Interviewer: The target is a GCN5-related N-acetyltransferase from Gemmatimonadaceae: MHDADDVARLLAAAGARLAADGFRNWIPPYPIERVRRDAAERELWLVREDDVPVATYTLATSPPRPYDPSPWPDPALPAVYLNRLAVDPARQGAGLGAWCLSAIDERAAALGARAVRCDVLCENGALRRFYERRGYVAHGERAHSGWTFTCYERRLR

The starting binder is a nanobody, numbered sequentially along its chain: QVQLQESGGGLVQPGGSLRLSCAASGSFIGIIPSGWYRQTPGNQRELVATIISPINTDYADSLKGRFTISRENAENTVYLQMNSLKPEDTAIYYCKYGALTRINSLQAYWGQGTQVTVSS

Co-folded model of the target and the binder:
Amino acid sequence: MHDADDVARLLAAAGARLAADGFRNWIPPYPIERVRRDAAERELWLVREDDVPVATYTLATSPPRPYDPSPWPDPALPAVYLNRLAVDPARQGAGLGAWCLSAIDERAAALGARAVRCDVLCENGALRRFYERRGYVAHGERAHSGWTFTCYERRLR
Amino acid sequence: QVQLQESGGGLVQPGGSLRLSCAASGSFIGIIPSGWYRQTPGNQRELVATIISPINTDYADSLKGRFTISRENAENTVYLQMNSLKPEDTAIYYCKYGALTRINSLQAYWGQGTQVTVSS
């Protein structure tokens, strides 16, 4: 499907921008085969402005990899797991990421969730501040593939 | 296709109030995340407030307590009540709506913008 190609291009562009900032956890680019799998097994979202793809994110009601031990204060709380929120680098700083988080809150509530959970590369201070400013709270860390991530949760009302 | 009509901007003295409105028309489905943004010359648009439901709202930290966002679902209209206005609130204010166009696909729409000017 053409949406998978657009998603893969957005993820590659966002990953390249992260690498230019010194954060290589999205290198090599997320393979299109995994994008297609996400589209079949999870909620793969694409955002357009004037029919141009500008952002993507993936949602699920279970994490792609179980947390063990769980970092969450209430592990049984119904939650949506957010992965690979990517904004077109040409559009960064225009509030599109924050708008996406509002759309994610809406979808999570529609799915019956009481929280949104995500992982952020520990060393990426700017990205951590982006989430923290929007009500996400850090709840520990976990390692994956040689990287350490801070685990974040935003409680929904 | 969705069209947005913004209104309520204008010139106001410091400490004054304005109420902006943004009405959405056209074909769309589902609950639409909506919000207000503002932009000064030479800068990118910055978030002011977002709303999904009457109880799910979010604000830029510096504006909390002065600005209130609300929505009239029956009229597809989002309001921004702005109180205690300051010269630094001078900006073009834009509303933004997301429309679900197909499964897991959102189309973002921006209003044309309405000027708010707070005299110094």

All structures and outcomes here are computed predictions, untested by experiment.

How does the first trial, A108I, alter the interaction with the target?

Designer: The predicted interaction is enhanced, so this variant becomes the reference, the design to beat. In CDR3, Ile108 keeps alanine's backbone hydrogen bond to target Arg48 and its packing against Glu49 and Trp99, and also reaches Val47. That extra hydrophobic contact probably outweighs losses elsewhere, including binder Lys96's salt bridge to Glu49.

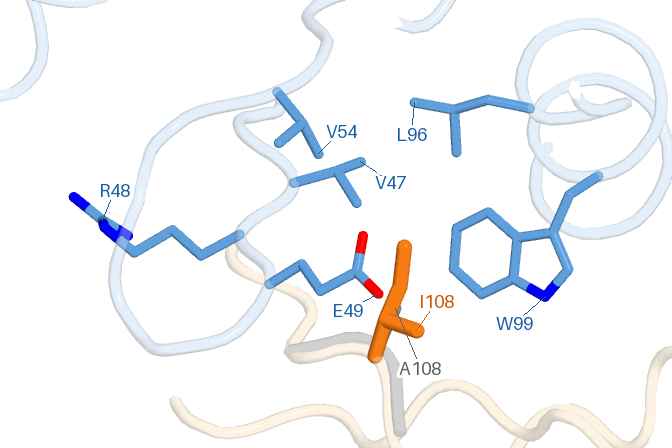
A108I beside target Val47, Glu49 and Trp99, with the old side chain gray, the new one orange and target residues blue. The close-ups each come from a single predicted structure, whose polar contacts are dashed; the text counts only contacts that most of the models share.

Interviewer: What's the verdict on I52A with S105R?

Designer: Neutral: predicted binding is unchanged, and the reference stays. Shortening Ile52 in CDR2 loses its contact with target Arg134. In CDR3, Arg105 trades serine's hydrogen bond to target Arg48 for one to His2 and a salt bridge to Asp3. However, it sits near the positive Arg48, and binder Arg102 loses its own bridge to Asp3, so gains and losses may cancel.

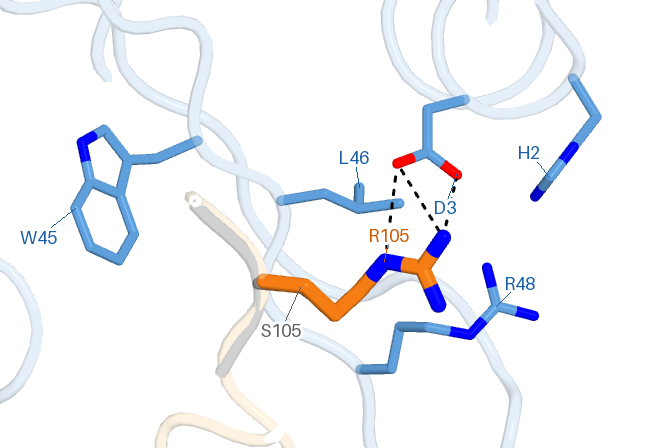
S105R with target His2, Asp3 and Arg48.

Interviewer: Does N104Y with L106I give the target a stronger partner?

Designer: Yes, a stronger one is predicted, and both CDR3 swaps are kept. Tyr104 retains asparagine's contact with target Trp45 and backbone bond to Leu46, while its ring extends to Glu43. Ile106, like leucine, lies against target Trp45, Val47 and Trp99. CDR1 also gains contacts with the target's Trp99 helix. Broader packing may explain the gain, but neither swap is isolated.

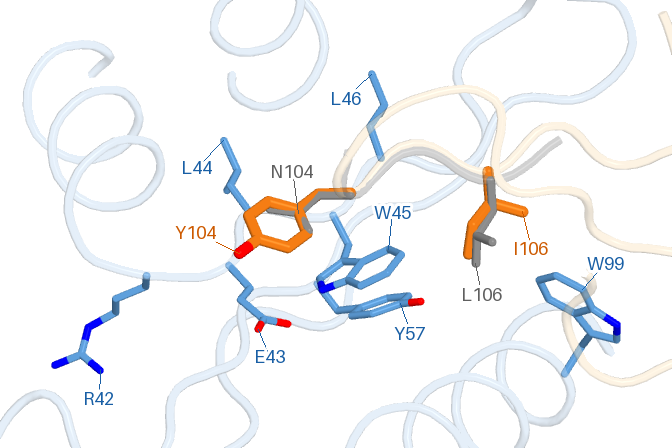
N104Y and L106I with target Glu43, Trp45, Leu46 and Trp99.

Interviewer: Which binds more tightly, the reference or a variant with P33T and D58P?

Designer: Neither; they look equivalent in the model, so neither swap is kept. In CDR1, Thr33 hydrogen-bonds to target Trp99, as proline's backbone does, but lacks its packing against Ser102 and Glu106. In CDR2, Pro58 gives up aspartate's salt bridge to target Arg134, which suggests that bridge is dispensable.

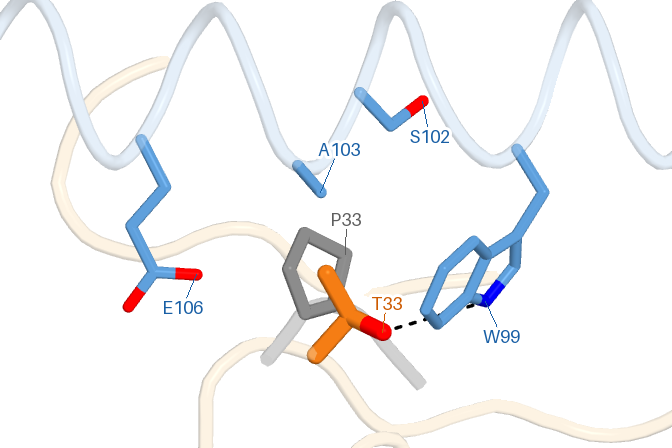
P33T with target Trp99, Ser102, Ala103 and Glu106.

Interviewer: Tell me if P33N with Y104V compromises binding.

Designer: Yes, predicted binding is severely compromised, and the reference stands. The variant cannot be placed reliably on the target, so its contacts are unknown. Removing the ring that covers target Glu43 and Trp45 could be responsible, as could losing proline's fit against the helix.

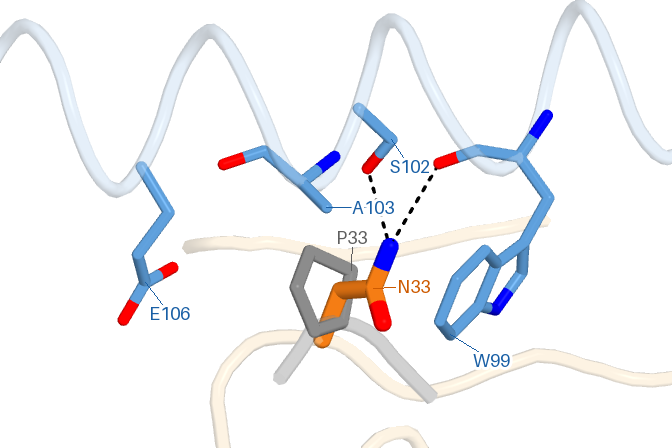
P33N with target Trp99, Ala103 and Glu106.

Interviewer: How do P33E and S105L alter the interaction?

Designer: They enhance it in the prediction, and both join the reference. Glu33 hydrogen-bonds to target Trp99 and rests against it, replacing proline's backbone bond and wider helix contacts. Leu105 exchanges serine's hydrogen bond for packing along target Leu46 and Arg48. Arginine's long carbon stem can suit a hydrophobic neighbour, though either swap could supply the gain.

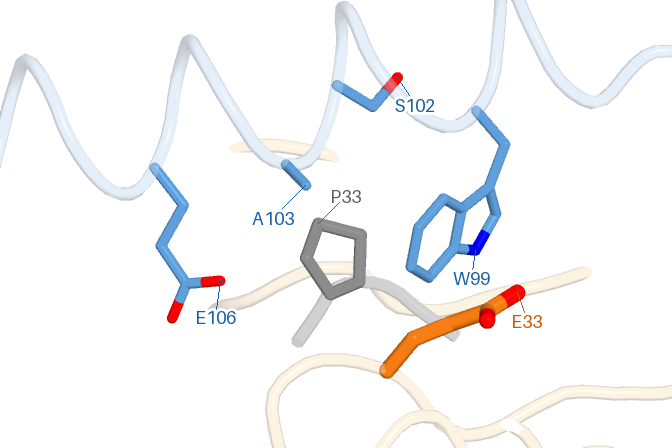
P33E with target Trp99, Ser102 and Ala103.

Interviewer: What's the verdict on I32Y with G98I?

Designer: Favourable: modelled binding improves, and both carry forward. Ile32 in CDR1 only grazes target Ala103, whereas Tyr32 lies against Trp99 and Glu106. In CDR3, Ile98 turns glycine's faint contact with Trp99 into real packing. Binder Ile108 leaves Trp99 but gains a backbone bond to target Asp50. Together, the larger side chains plausibly bury the tryptophan better.

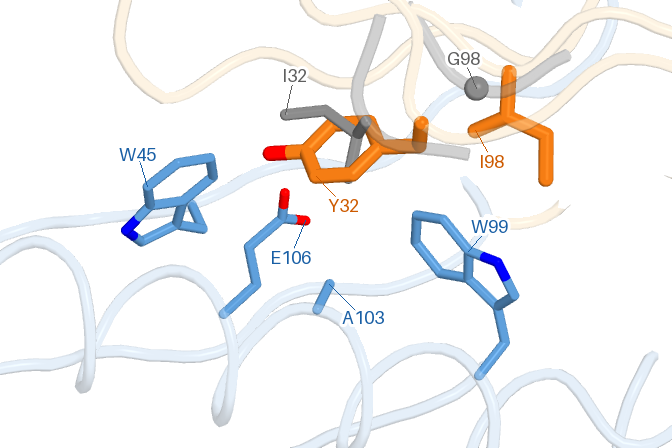
I32Y and G98I with target Trp99, Ala103 and Glu106.

Interviewer: Does I98Y with L105T make a stronger partner?

Designer: No, a weaker one by prediction, so both are dropped. Tyr98 still meets target Trp99, but Thr105 loses leucine's packing along target Leu46 and Arg48, and binder Arg102 now sits near Arg48's like charge. Threonine may be too short, although tyrosine's bulk could also cost something.

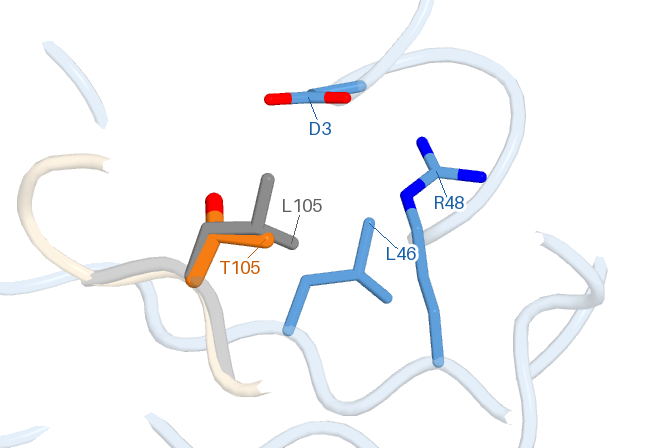
L105T with target Asp3, Leu46 and Arg48.

Interviewer: Compare I52T with the reference: which binds more tightly?

Designer: Neither; their computed binding is about equal, and Ile52 stays. By now this position makes no lasting target contact with either side chain.

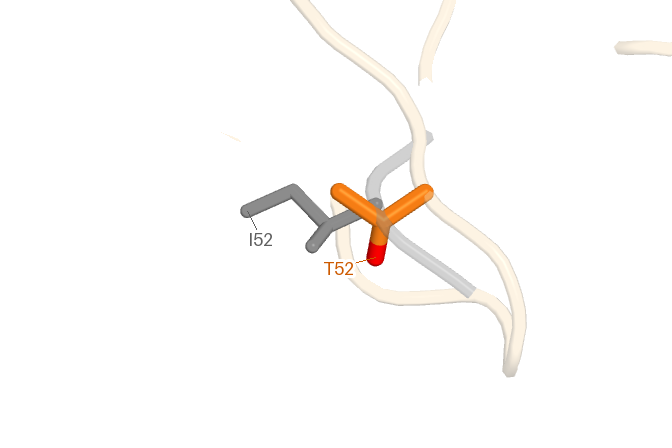
I52T, with no target residue close enough to draw.

Interviewer: Does L105T with I108L compromise binding?

Designer: Yes, predicted binding is weaker, and the reference holds. Thr105 again only brushes the target. Leu108 keeps the backbone bonds to target Arg48 and Asp50 but loses isoleucine's contact with Val47, so branching may matter. Both trials containing L105T fare worse, which casts suspicion on it without isolating it.

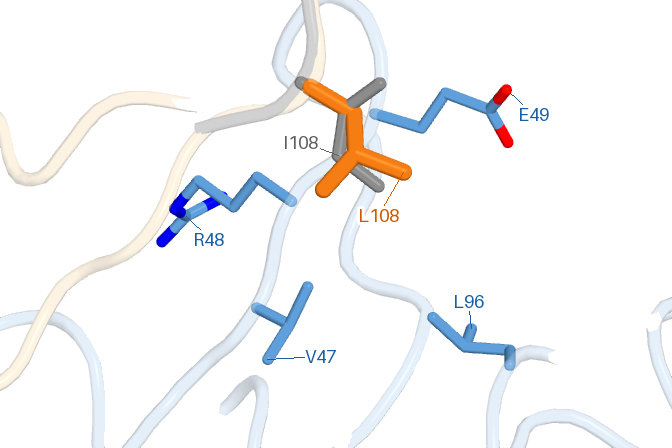
I108L with target Val47, Arg48 and Glu49.

Interviewer: State how R102W with Y104P alters the interaction.

Designer: The modelled interaction is greatly diminished, and both are rejected. In CDR3, Trp102 forfeits arginine's salt bridge to target Asp3 and finds no stable replacement. Pro104 keeps the backbone bond to target Leu46 and contact with Trp45, but touches Leu44 instead of Glu43. The lost charge, the lost ring or both may be to blame.

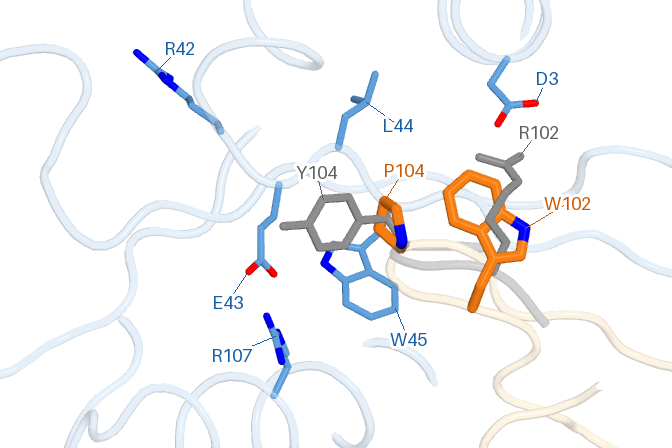
R102W and Y104P with target Asp3, Glu43, Leu44 and Trp45.

Interviewer: What's the verdict on A99I?

Designer: Neutral, with expected binding unchanged, so binder Ala99 remains. Although it lies in CDR3, neither alanine nor isoleucine engages the target consistently.

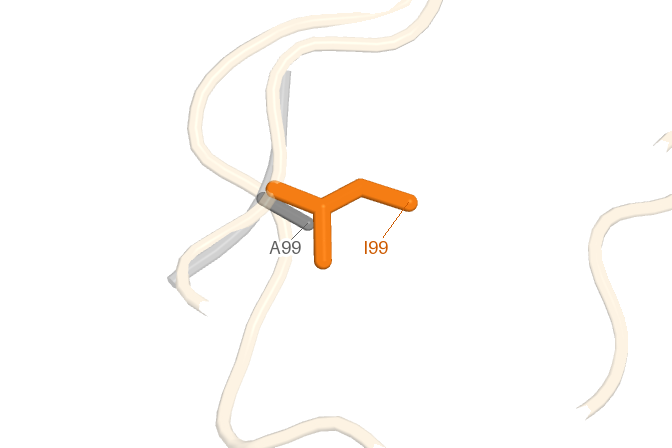
A99I, with no target residue near enough to show.

Interviewer: Does I98W with Y104V give the target a stronger partner?

Designer: No, a far weaker one is predicted, and neither is kept. No trustworthy arrangement of the complex emerges to explain why. The swaps replace residues that cover target Trp99 and Trp45, and both variants carrying Y104V fall sharply, hinting that the ring at 104 matters.

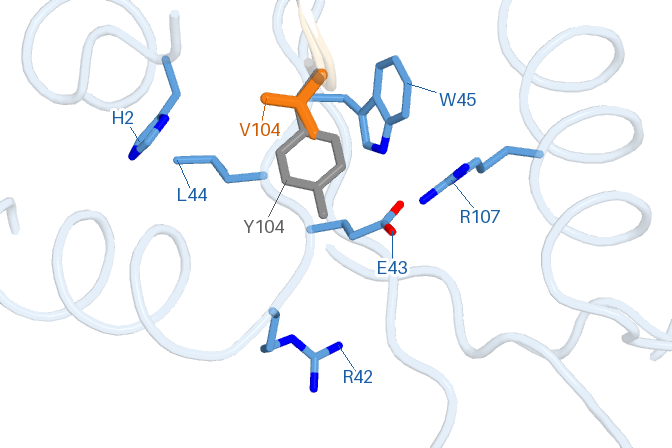
Y104V with target Glu43, Leu44 and Trp45.

Interviewer: Which binds more tightly, I106Y with I108D or the reference?

Designer: The reference does, by a wide predicted margin, and it stays. The variant's placement is too uncertain to read contacts from. Both isoleucines lie against target Val47, so tyrosine might crowd that hydrophobic patch, while aspartate would bring negative charge near target Glu49 and Asp50.

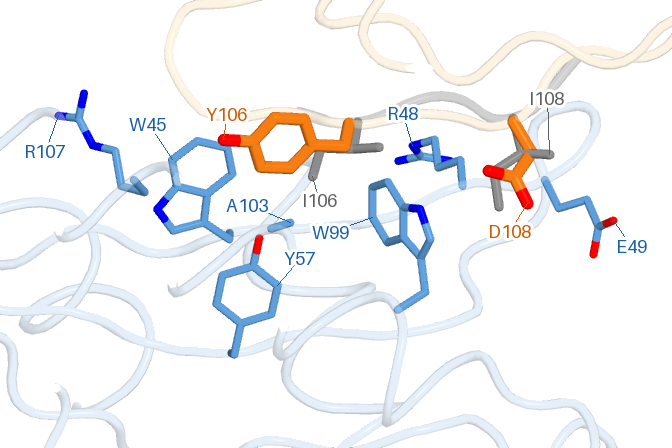
I106Y and I108D laid onto the earlier design's pose, with target Trp45, Glu49 and Trp99.

Interviewer: Tell me if P54G compromises binding.

Designer: No, computed binding is intact, though no better, so the reference is unchanged. Pro54 in CDR2 has no steady partner and glycine only skims target Glu106, so little seems at stake.

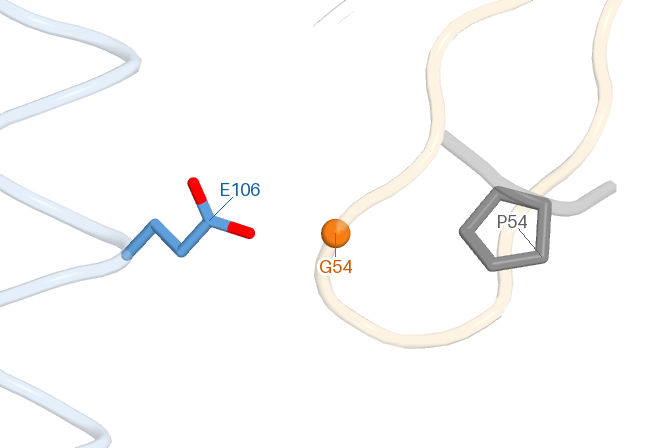
P54G near target Glu106, with the old binder laid onto the new pose.

Interviewer: How does E33W with I108N alter the interaction?

Designer: It is sharply diminished in the prediction, and both are discarded. Without a dependable model of the complex, the reasons are tentative. Tryptophan could disrupt Glu33's hydrogen bond to target Trp99, and asparagine would put a polar group where Ile108 meets target Val47.

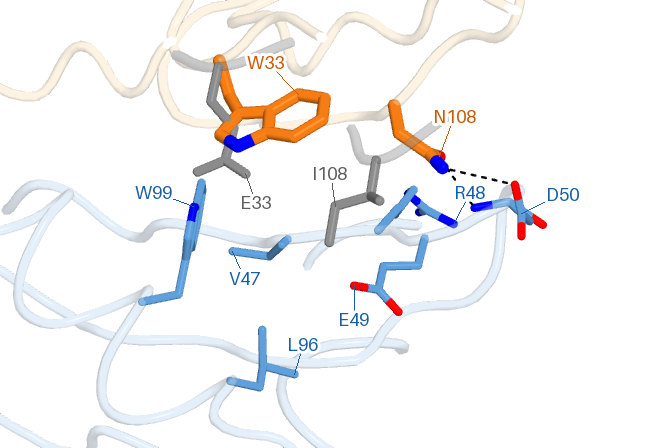
E33W and I108N with target Val47, Glu49 and Trp99.

Interviewer: What's the verdict on Y104F with Y109L?

Designer: Neutral: predicted binding is about the same, and the reference keeps both tyrosines. Phe104 preserves the contacts with target Glu43, Trp45 and Leu46, suggesting the hydroxyl is unnecessary. At CDR3 position 109, either side chain scarcely reaches target Asp50.

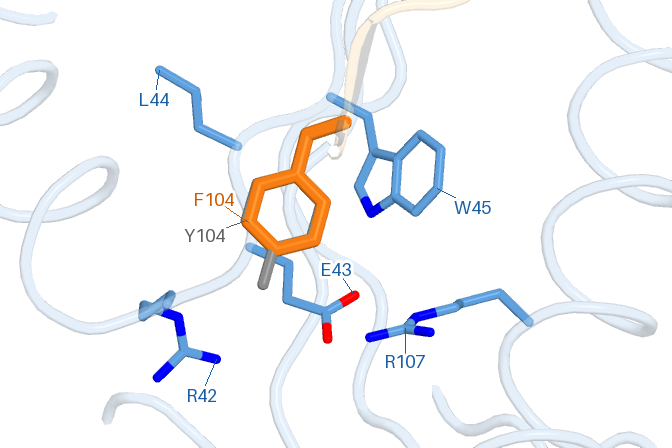
Y104F with target Glu43, Leu44 and Trp45.

Interviewer: Does I52T with I98W make a stronger partner?

Designer: No, the model predicts a weaker one, and neither is adopted. Position 52 still lacks steady contacts, and I52T alone is neutral, which points to I98W. Trp98 keeps isoleucine's contact with target Trp99 and adds Leu96, so the contacts don't explain the loss. The large ring may simply fit less comfortably.

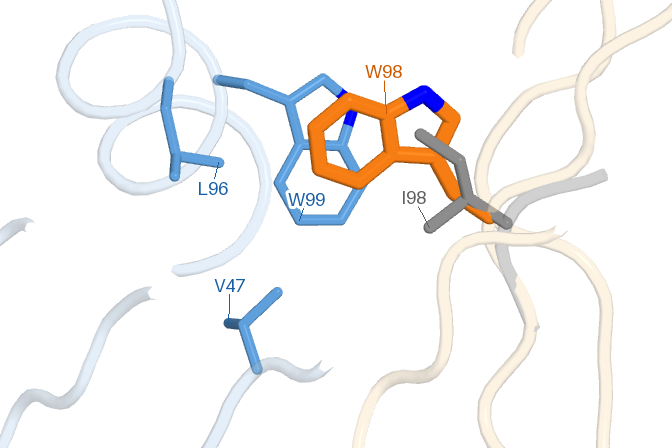
I98W with target Val47, Leu96 and Trp99.

Interviewer: Which design is best overall?

Designer: The one carrying I32Y, P33E, G98I, N104Y, S105L, L106I and A108I. It is predicted to bind far better than the start, with a confidently modelled interface: QVQLQESGGGLVQPGGSLRLSCAASGSFIGIYESGWYRQTPGNQRELVATIISPINTDYADSLKGRFTISRENAENTVYLQMNSLKPEDTAIYYCKYIALTRIYLIQIYWGQGTQVTVSS

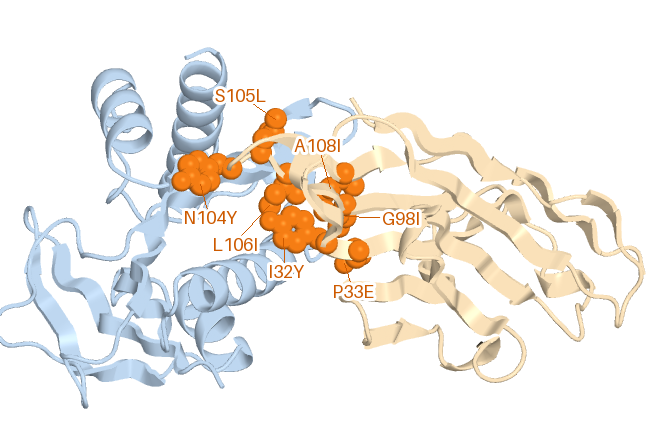
The final complex, with the target pale blue, the binder pale orange and side chains that differ from the start as orange spheres.

Interviewer: What does this target want from a binder?

Designer: The predictions favor a CDR3 whose backbone pairs with target Leu46, Arg48 and Asp50, with hydrophobic side chains covering that strand. That means an aromatic ring at binder 104 against target Trp45, leucine at 105 along Leu46 and Arg48, and isoleucines at 106 and 108 over Val47. They also favor surrounding target Trp99 with the binder's aromatic Tyr32, hydrogen-bonding Glu33 and aliphatic Ile98. Binder Leu100, Arg102 and Trp110 complete the interface at target Trp45, Asp3 and Glu49, respectively, while the swaps at binder 52, 54, 58, 99 and 109 appear to matter little.

The predictions disfavor large rings at binder 33, 98 or 106, valine or proline at 104, threonine at 105, polar residues at 108, and losing Arg102's charge. Most of those warnings come from paired swaps, so the blame on any single position remains an inference.